# Substitutions in a minibinder against acylphosphatase

The target is an acylphosphatase from Lactobacillaceae.

Target sequence: MLNYLILVSGRVQGVGFRYFTWQLAKDAGLMGTVRNLDDGRVEIVAQGPAKALRQFLFSIKAGPSPYAKVTKVQVKEQNLADFSSFEITN

Starting binder: MTYEEFLKMTAEEKAEALKKGIDPFAKEYERTLEEAKKSGKLDSEEYEEMAKRIKSLKKAAKEMPDDFL

Co-folded model of the target and the binder:
């Protein structure tokens, strides 16, 4: 079980990015959150098995929606948190 | 459609554009997975798992409510 803070830059707001990220996370069995940041980035907190997280990151880097364009992905490992779901928080 | 055109749309129009764009997107996503498998970035098990998620993404696009954008 790992927890990643993922910061996604590019054309990632207003293009359904959070919705498709949420669906991908649920399909992968990941817990956490996704939200838009005021600076135009998307923040994802994703917790789950290392293999599921690696596959999820690949999908995020590729752009999980038709009009998204991901230009940078920053990943930092965090301590495990107590999540019961994967939610869009704003 | 261009990104600028997409941004000018209402929420309902954006949801419809995403629904229309999902089939070409899914095809390109699958090519990306195939290339990653060929280059060794994904193994066969990872490829199969991620390829199954393409079907789920297509379903999610068709079911997207207007207020989720």
């Amino acid at each position: 079980m790992l927890n990643y803070l993922i910061l996604v830059s590019g054309r990632v707001q207003g293009v359904g990015f959070r919705y498709f990220t949420w669906q991908l996370a649920k399909d992968a069995g990941l817990m956490g959150t996704v939200r838009n940041l005021d600076d135009g980035r998307v923040e994802i907190v994703a917790q789950g098995p290392a293999k599921a997280l690696r596959q999820f990151l690949f999908s995020i880097k590729a752009g999980p929606s038709p009009y998204a364009k991901v230009t940078k992905v920053q990943v930092k490992e965090q301590n495990l948190a107590d999540f019961s779901s994967f939610e869009i928080t704003n | 459609m261009t990104y600028e055109e997409f941004l000018k749309m209402t929420a309902e129009e954006k949801a419809e554009a995403l629904k229309k764009g999902i089939d070409p997107f899914a095809k390109e996503y699958e090519r990306t997975l195939e290339e990653a498998k060929k280059s060794g970035k994904l193994d066969s098990e990872e490829y199969e798992e991620m390829a199954k998620r393409i079907k789920s993404l297509k379903k999610a696009a068709k079911e997207m409510p207007d207020d989720f954008l």

All structures and binding effects here are computed rather than measured, so they may be mistaken.

## Y3F

Does Y3F leave predicted binding better or worse than in the starting design? Neither; it looks about equal. In the binder's first helix, either ring rests against target R11, and phenylalanine also reaches V15. The hydroxyl seems dispensable, and the starting design remains the parent.

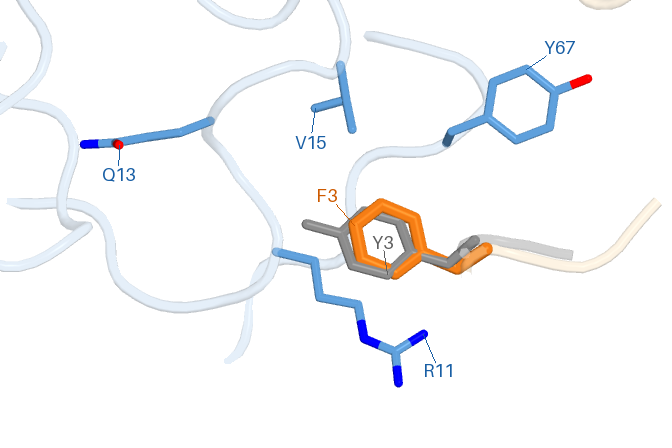
Y3F near target R11, V15 and Y67, with the old side chain gray, the new one orange and target residues blue. These views use one predicted model apiece and draw its polar contacts as dashes; only those that persist from model to model count as bonds in the text.

## F6Y+I22M+L69V

Is F6Y+I22M+L69V a favourable change? Yes, by prediction, and this variant becomes the parent. Binder Y6 keeps its packing against target V15 and Y67 and adds a hydrogen bond to the G14 backbone. In the second helix, flexible M22 reaches target F20 as well as P66. The terminal residue trades a backbone bond to target R18 for one to G16, and touches G14. Polar links to target K51 and Q55 are lost, and no single substitution can claim the net gain.

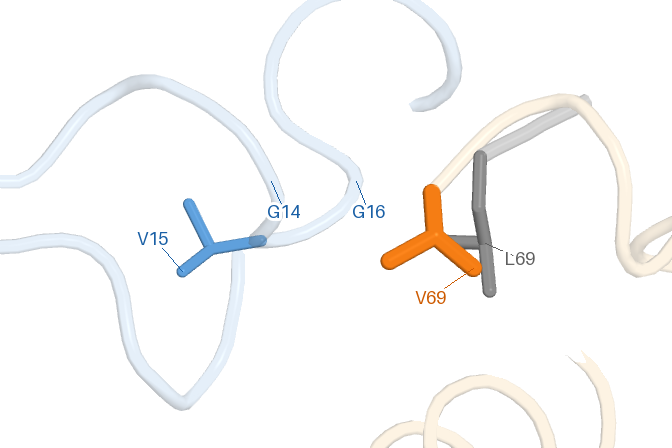
L69V beside target G14, V15 and G16.

## A17W

Does A17W weaken predicted binding? Yes. Second-helix A17 only grazes target Y67, whereas tryptophan lies against it. Elsewhere, binder E45 regains its salt bridge to target K51, while V69 leaves target G14. These contacts do not clearly explain the decline.

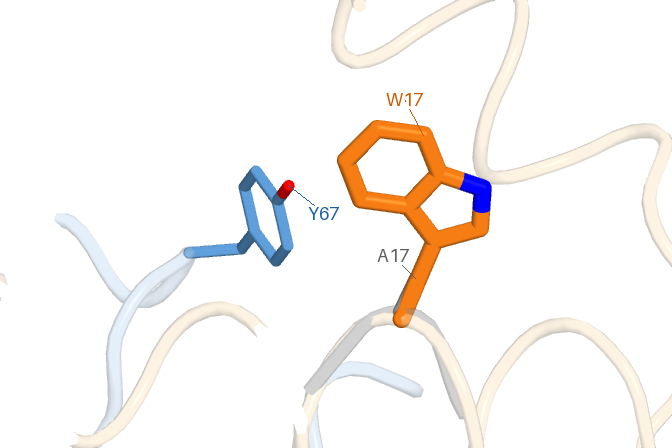
A17W beside target Y67.

## R53L

Would R53L help or hurt? It is predicted to hurt. From the third helix, arginine lies along target D27 and A28 and hydrogen-bonds to Q55. Leucine touches only target L24, suggesting that this site rewards a long side chain with a polar tip.

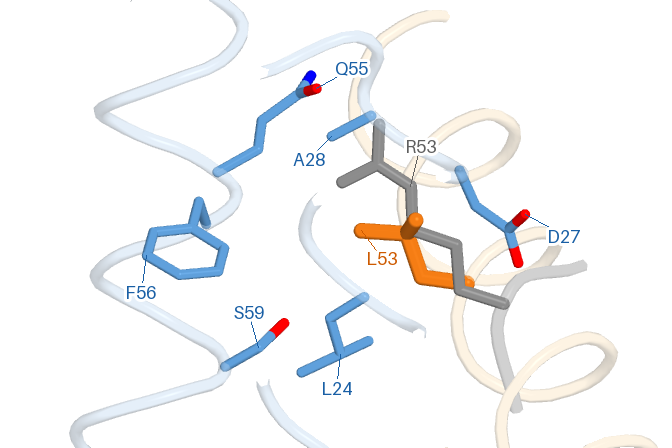
R53L among target L24, D27, A28 and Q55.

## L57F

Is binding better or worse with L57F? Worse, in the model. Third-helix L57 sits against target F20 and L24, and phenylalanine keeps only L24. Although polar links to target K51 and Q55 return, the rigid ring probably fits this hydrophobic patch less well.

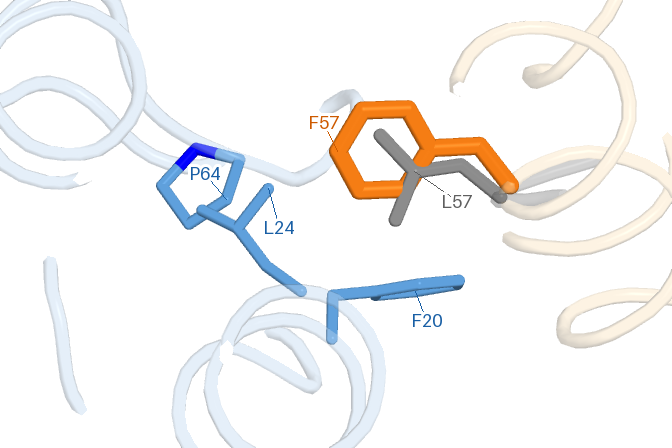
L57F near target F20, L24 and P64.

## L18I+F68E

Would you call L18I+F68E favourable? The prediction says yes, and both substitutions are carried forward. In the second helix, I18 retains target V15, P66 and Y67 and adds F20. In the tail, E68 keeps target Y19 but gives up I88. Binder A17 also settles against target Y67. Isoleucine's branching may suit this surface, though its effect is not isolated.

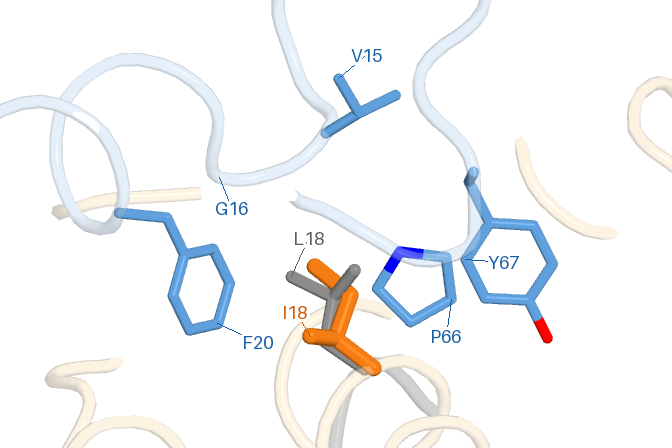
L18I among target V15, F20, P66 and Y67.

## A17Y

Does A17Y make a weaker binder? Yes, computed binding falls. Tyrosine contacts target Y67, as alanine now does, but binder Y6 loses its own contact with that ring. Together with A17W, this suggests there is little room for bulk here.

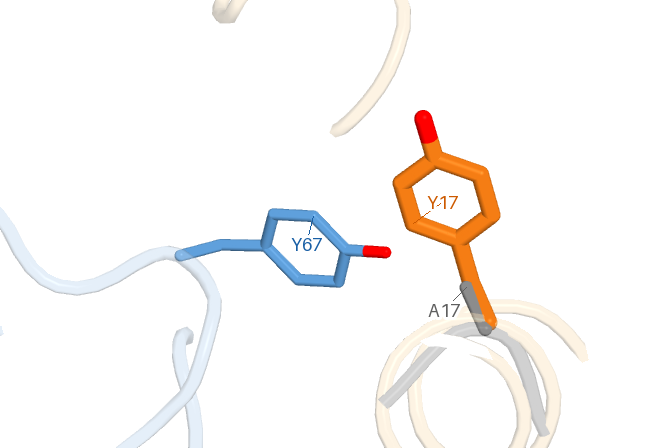
A17Y beside target Y67.

## F25H+M64L+D67S

Does F25H+M64L+D67S help or hurt? It is expected to help, and this variant is the new parent. Second-helix F25 covers the target loop from G63 to P66; histidine stays against S65 and P66 and hydrogen-bonds to the G63 backbone. Binder L64 keeps target Y19 but not F20, and binder position 67 has no lasting contact either way. Binder Y29 gains target F58, and E49 regains target Q55. A polar ring plausibly suits exposed backbone, but the gain belongs to the set.

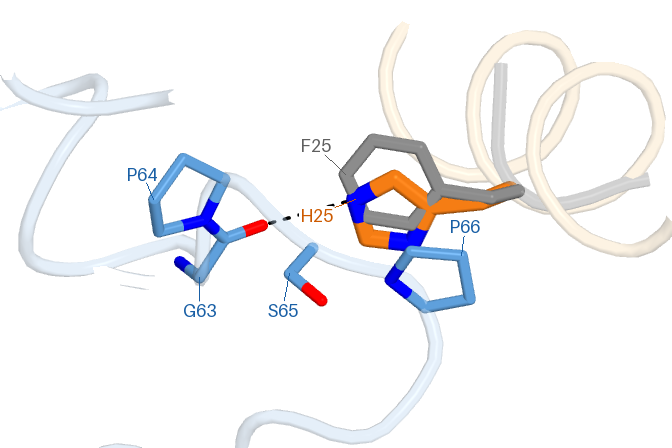
F25H along target G63, P64, S65 and P66.

## K41E

Does K41E leave binding better or worse? Neither, by prediction, so the parent stays. This binder loop position goes from brushing target R54 to resting on F58. Reversing its charge apparently matters little.

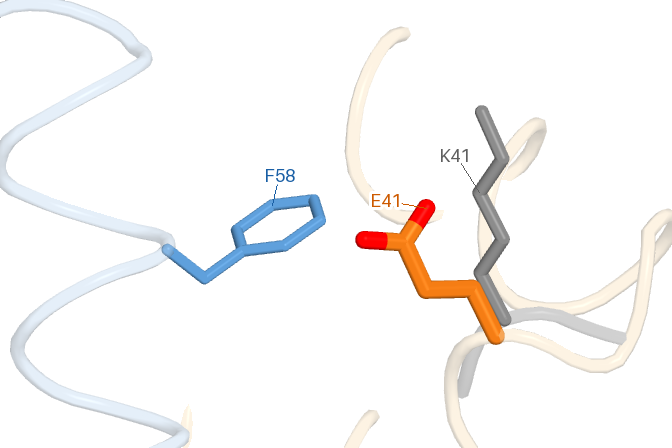
K41E beside target F58.

## Y6D+A60Y+V69Y

Is Y6D+A60Y+V69Y favourable? No, it is predicted to be strongly unfavourable. Binder Y60 adds contact with target F20 and a hydrogen bond to D27, while Y69 moves from target G14 to Y19 and I88. But the short, charged D6 abandons target G14, V15 and Y67, and binder Y3, R53 and S56 also shed contacts. Those losses may outweigh the new packing.

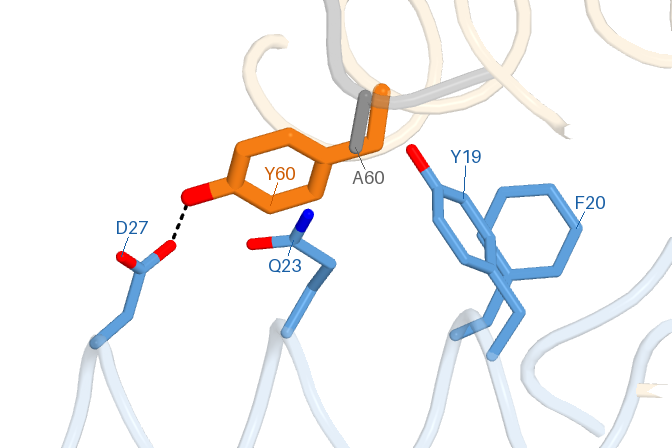
A60Y among target Y19, F20, Q23 and D27.

## L57H

Does L57H weaken the interaction? Yes, predicted binding is far weaker. Leucine lies against target F20, Q23 and L24, while the histidine variant cannot be placed reliably, so its contacts are unknown. As with L57F, a ring may fit poorly, and polarity probably adds to the cost.

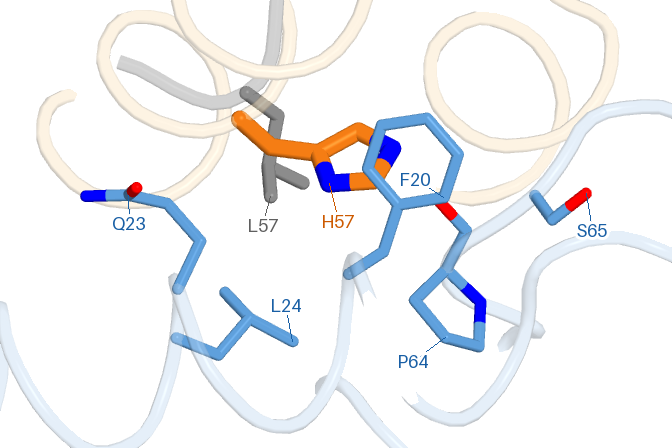
L57H laid onto the parent's pose, near target F20, Q23 and L24.

## Y3L+A61Y

Would Y3L+A61Y help or hurt? It hurts modelled binding greatly. Binder L3 still touches target R11, and third-helix Y61 reaches target Y19 as well as F20. However, binder M22, S56 and A60 lose target P66, Q23 and Y19, respectively. Tyrosine may crowd its neighbours, though Y3L could contribute.

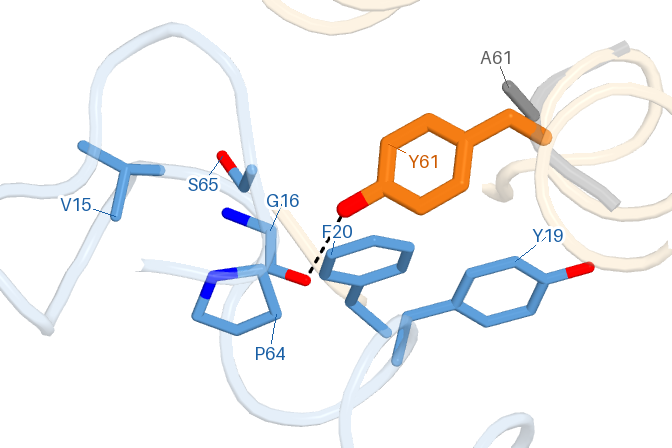
A61Y near target Y19 and F20.

## G21V+L64D+E68Y

Is binding better or worse with G21V+L64D+E68Y? Far worse, by prediction, and no dependable bound structure emerges. In the parent, G21 skims target P66, while L64 and E68 lean on target Y19. Placing aspartate against that ring could be costly, but the three effects cannot be separated.

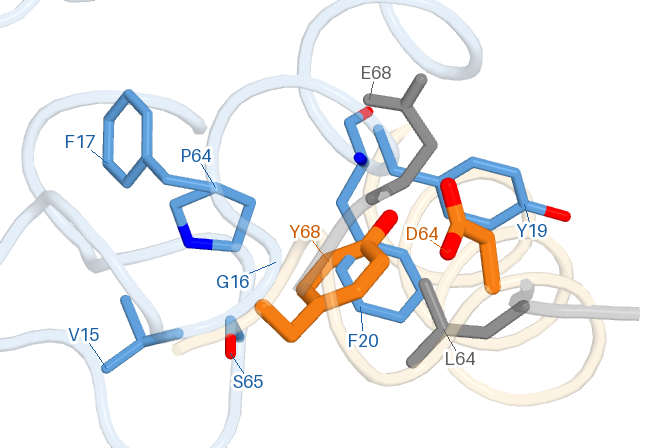
E68Y and L64D laid onto the parent's pose, near target G16, Y19 and F20.

## A17Y+T32I+E63Y

Could A17Y+T32I+E63Y be a favourable change? No, it is computed to be unfavourable. Binder positions 17 and 32 keep target Y67 and F58, respectively, and 63 still hardly reaches Y19. Binder E68 gains bonds to target G16 and R18, but R53, S56 and V69 lose contacts. The decline is consistent with A17Y alone.

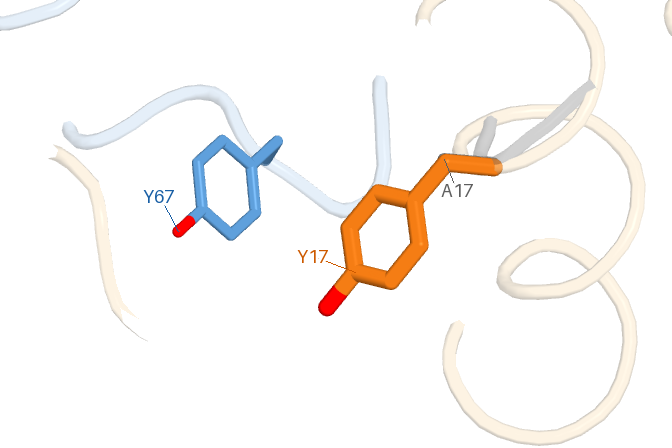
A17Y next to target Y67.

## E45D+L64W

Does E45D+L64W make a weaker binder? Yes, much weaker in the prediction. Third-helix D45 loses the salt bridge to target K51, perhaps because it is shorter than glutamate. Binder W64 spreads beyond target Y19 to G16 and F20, while binder E68 comes off Y19. Either substitution could be responsible.

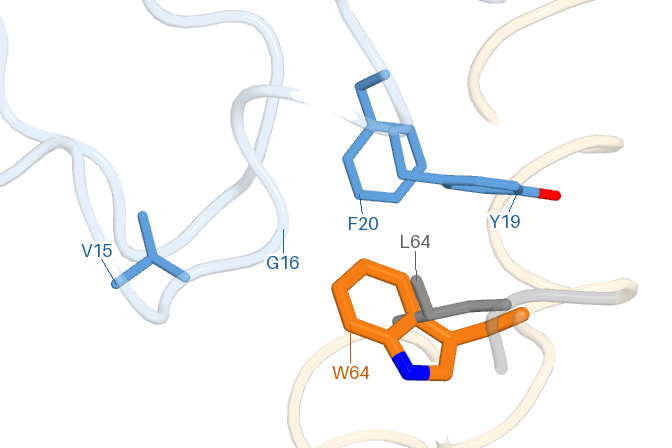
L64W among target G16, Y19 and F20.

## M22V+E45Q

Would M22V+E45Q help or hurt? It is predicted to hurt badly, leaving the binder's placement uncertain. The parent's M22 spans target F20 and P66, and its E45 pairs with target K51. Valine has less reach and glutamine has no charge, and either loss might matter.

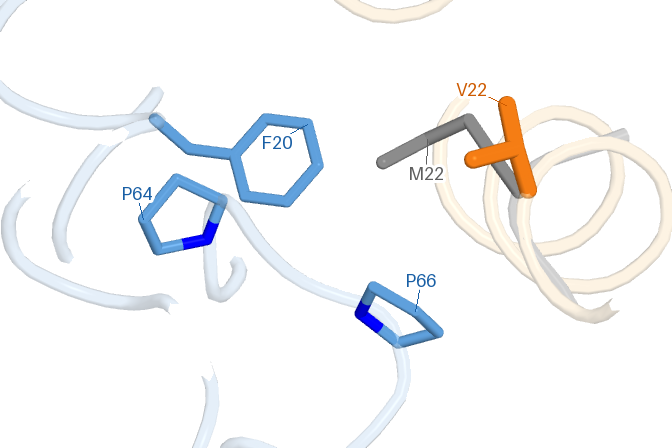
M22V laid onto the parent's pose, near target F20, P64 and P66.

## Y29L

Does Y29L leave binding better or worse? Better, as modelled, and the substitution is kept. Second-helix Y29 touches target F58, S59 and A62 and hydrogen-bonds to S59; leucine keeps only A62. Yet binder H25 gains a bond to the target S65 backbone, and L57 shifts from target Q23 to P64. The smaller side chain may let the binder sit closer to this loop.

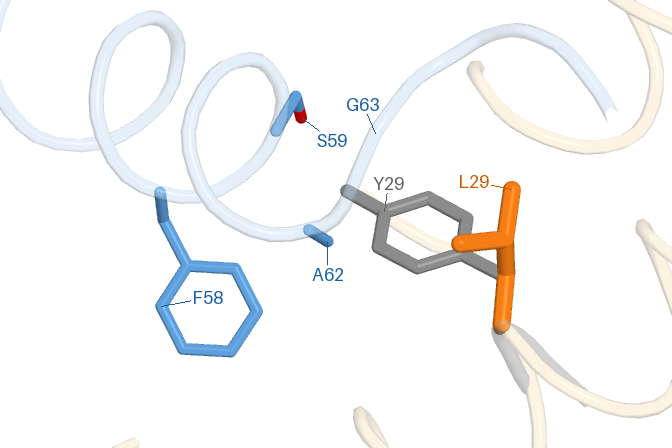
Y29L near target F58, S59 and A62.

## Y6F+A36G

Is Y6F+A36G favourable? No, predicted binding declines. Binder F6 still meets target V15 and Y67 but has no hydroxyl for the G14 backbone. Binder G36 loses target F58 and may loosen the second helix, while E49 loses its links to target K51 and Q55. Either substitution, or both, may carry the cost.

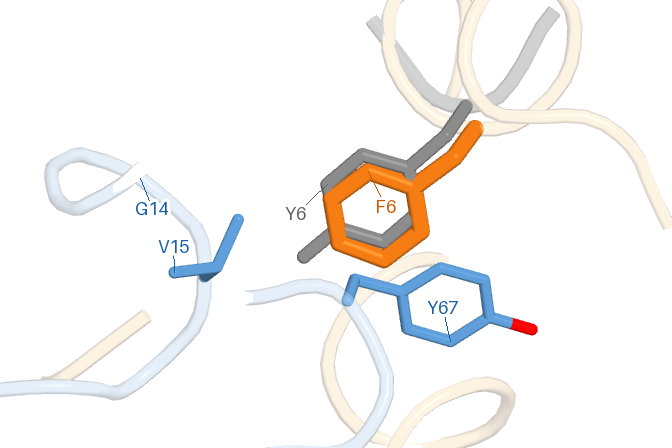
Y6F beside target G14, V15 and Y67.

## What this target wants from a binder

The best design is the Y29L variant, which carries F6Y+L18I+I22M+F25H+Y29L+M64L+D67S+F68E+L69V. It is predicted to bind far better than the start, with a confidently modelled interface.

Final sequence: MTYEEYLKMTAEEKAEAIKKGMDPHAKELERTLEEAKKSGKLDSEEYEEMAKRIKSLKKAAKELPDSEV

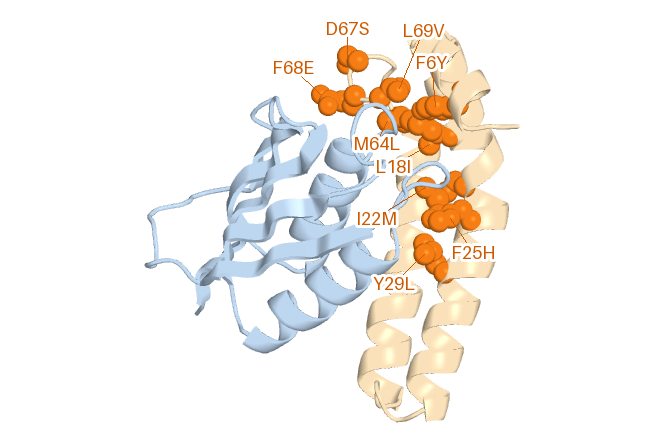
The final complex, with the target pale blue, the binder pale orange and side chains that differ from the start as orange spheres.

The predictions favour aliphatic side chains over the target's hydrophobic patch of V15, F20, L24 and P66, supplied by binder I18, M22 and L57. Leucine also suits binder position 29, against target A62. Binder A60, L64 and P65 cover target Y19, while binder L33, A36 and M50 cover target F58.

Around this packing, the favoured designs bond to target loop backbone through binder Y6 and H25. They also offer glutamates at 45, 46 and 49 to target K51 and R54, and a long, polar R53 to target Q55.

The predictions argue against large aromatics at binder position 17, rings at 57 and leucine at 53. Less certainly, because the evidence comes from combined substitutions, they favour keeping 60 and 61 small and avoiding aspartate at 6 and aspartate or tryptophan at 64. Across these variants, a side chain's fit with its neighbours appears to matter more than how much of the target it touches.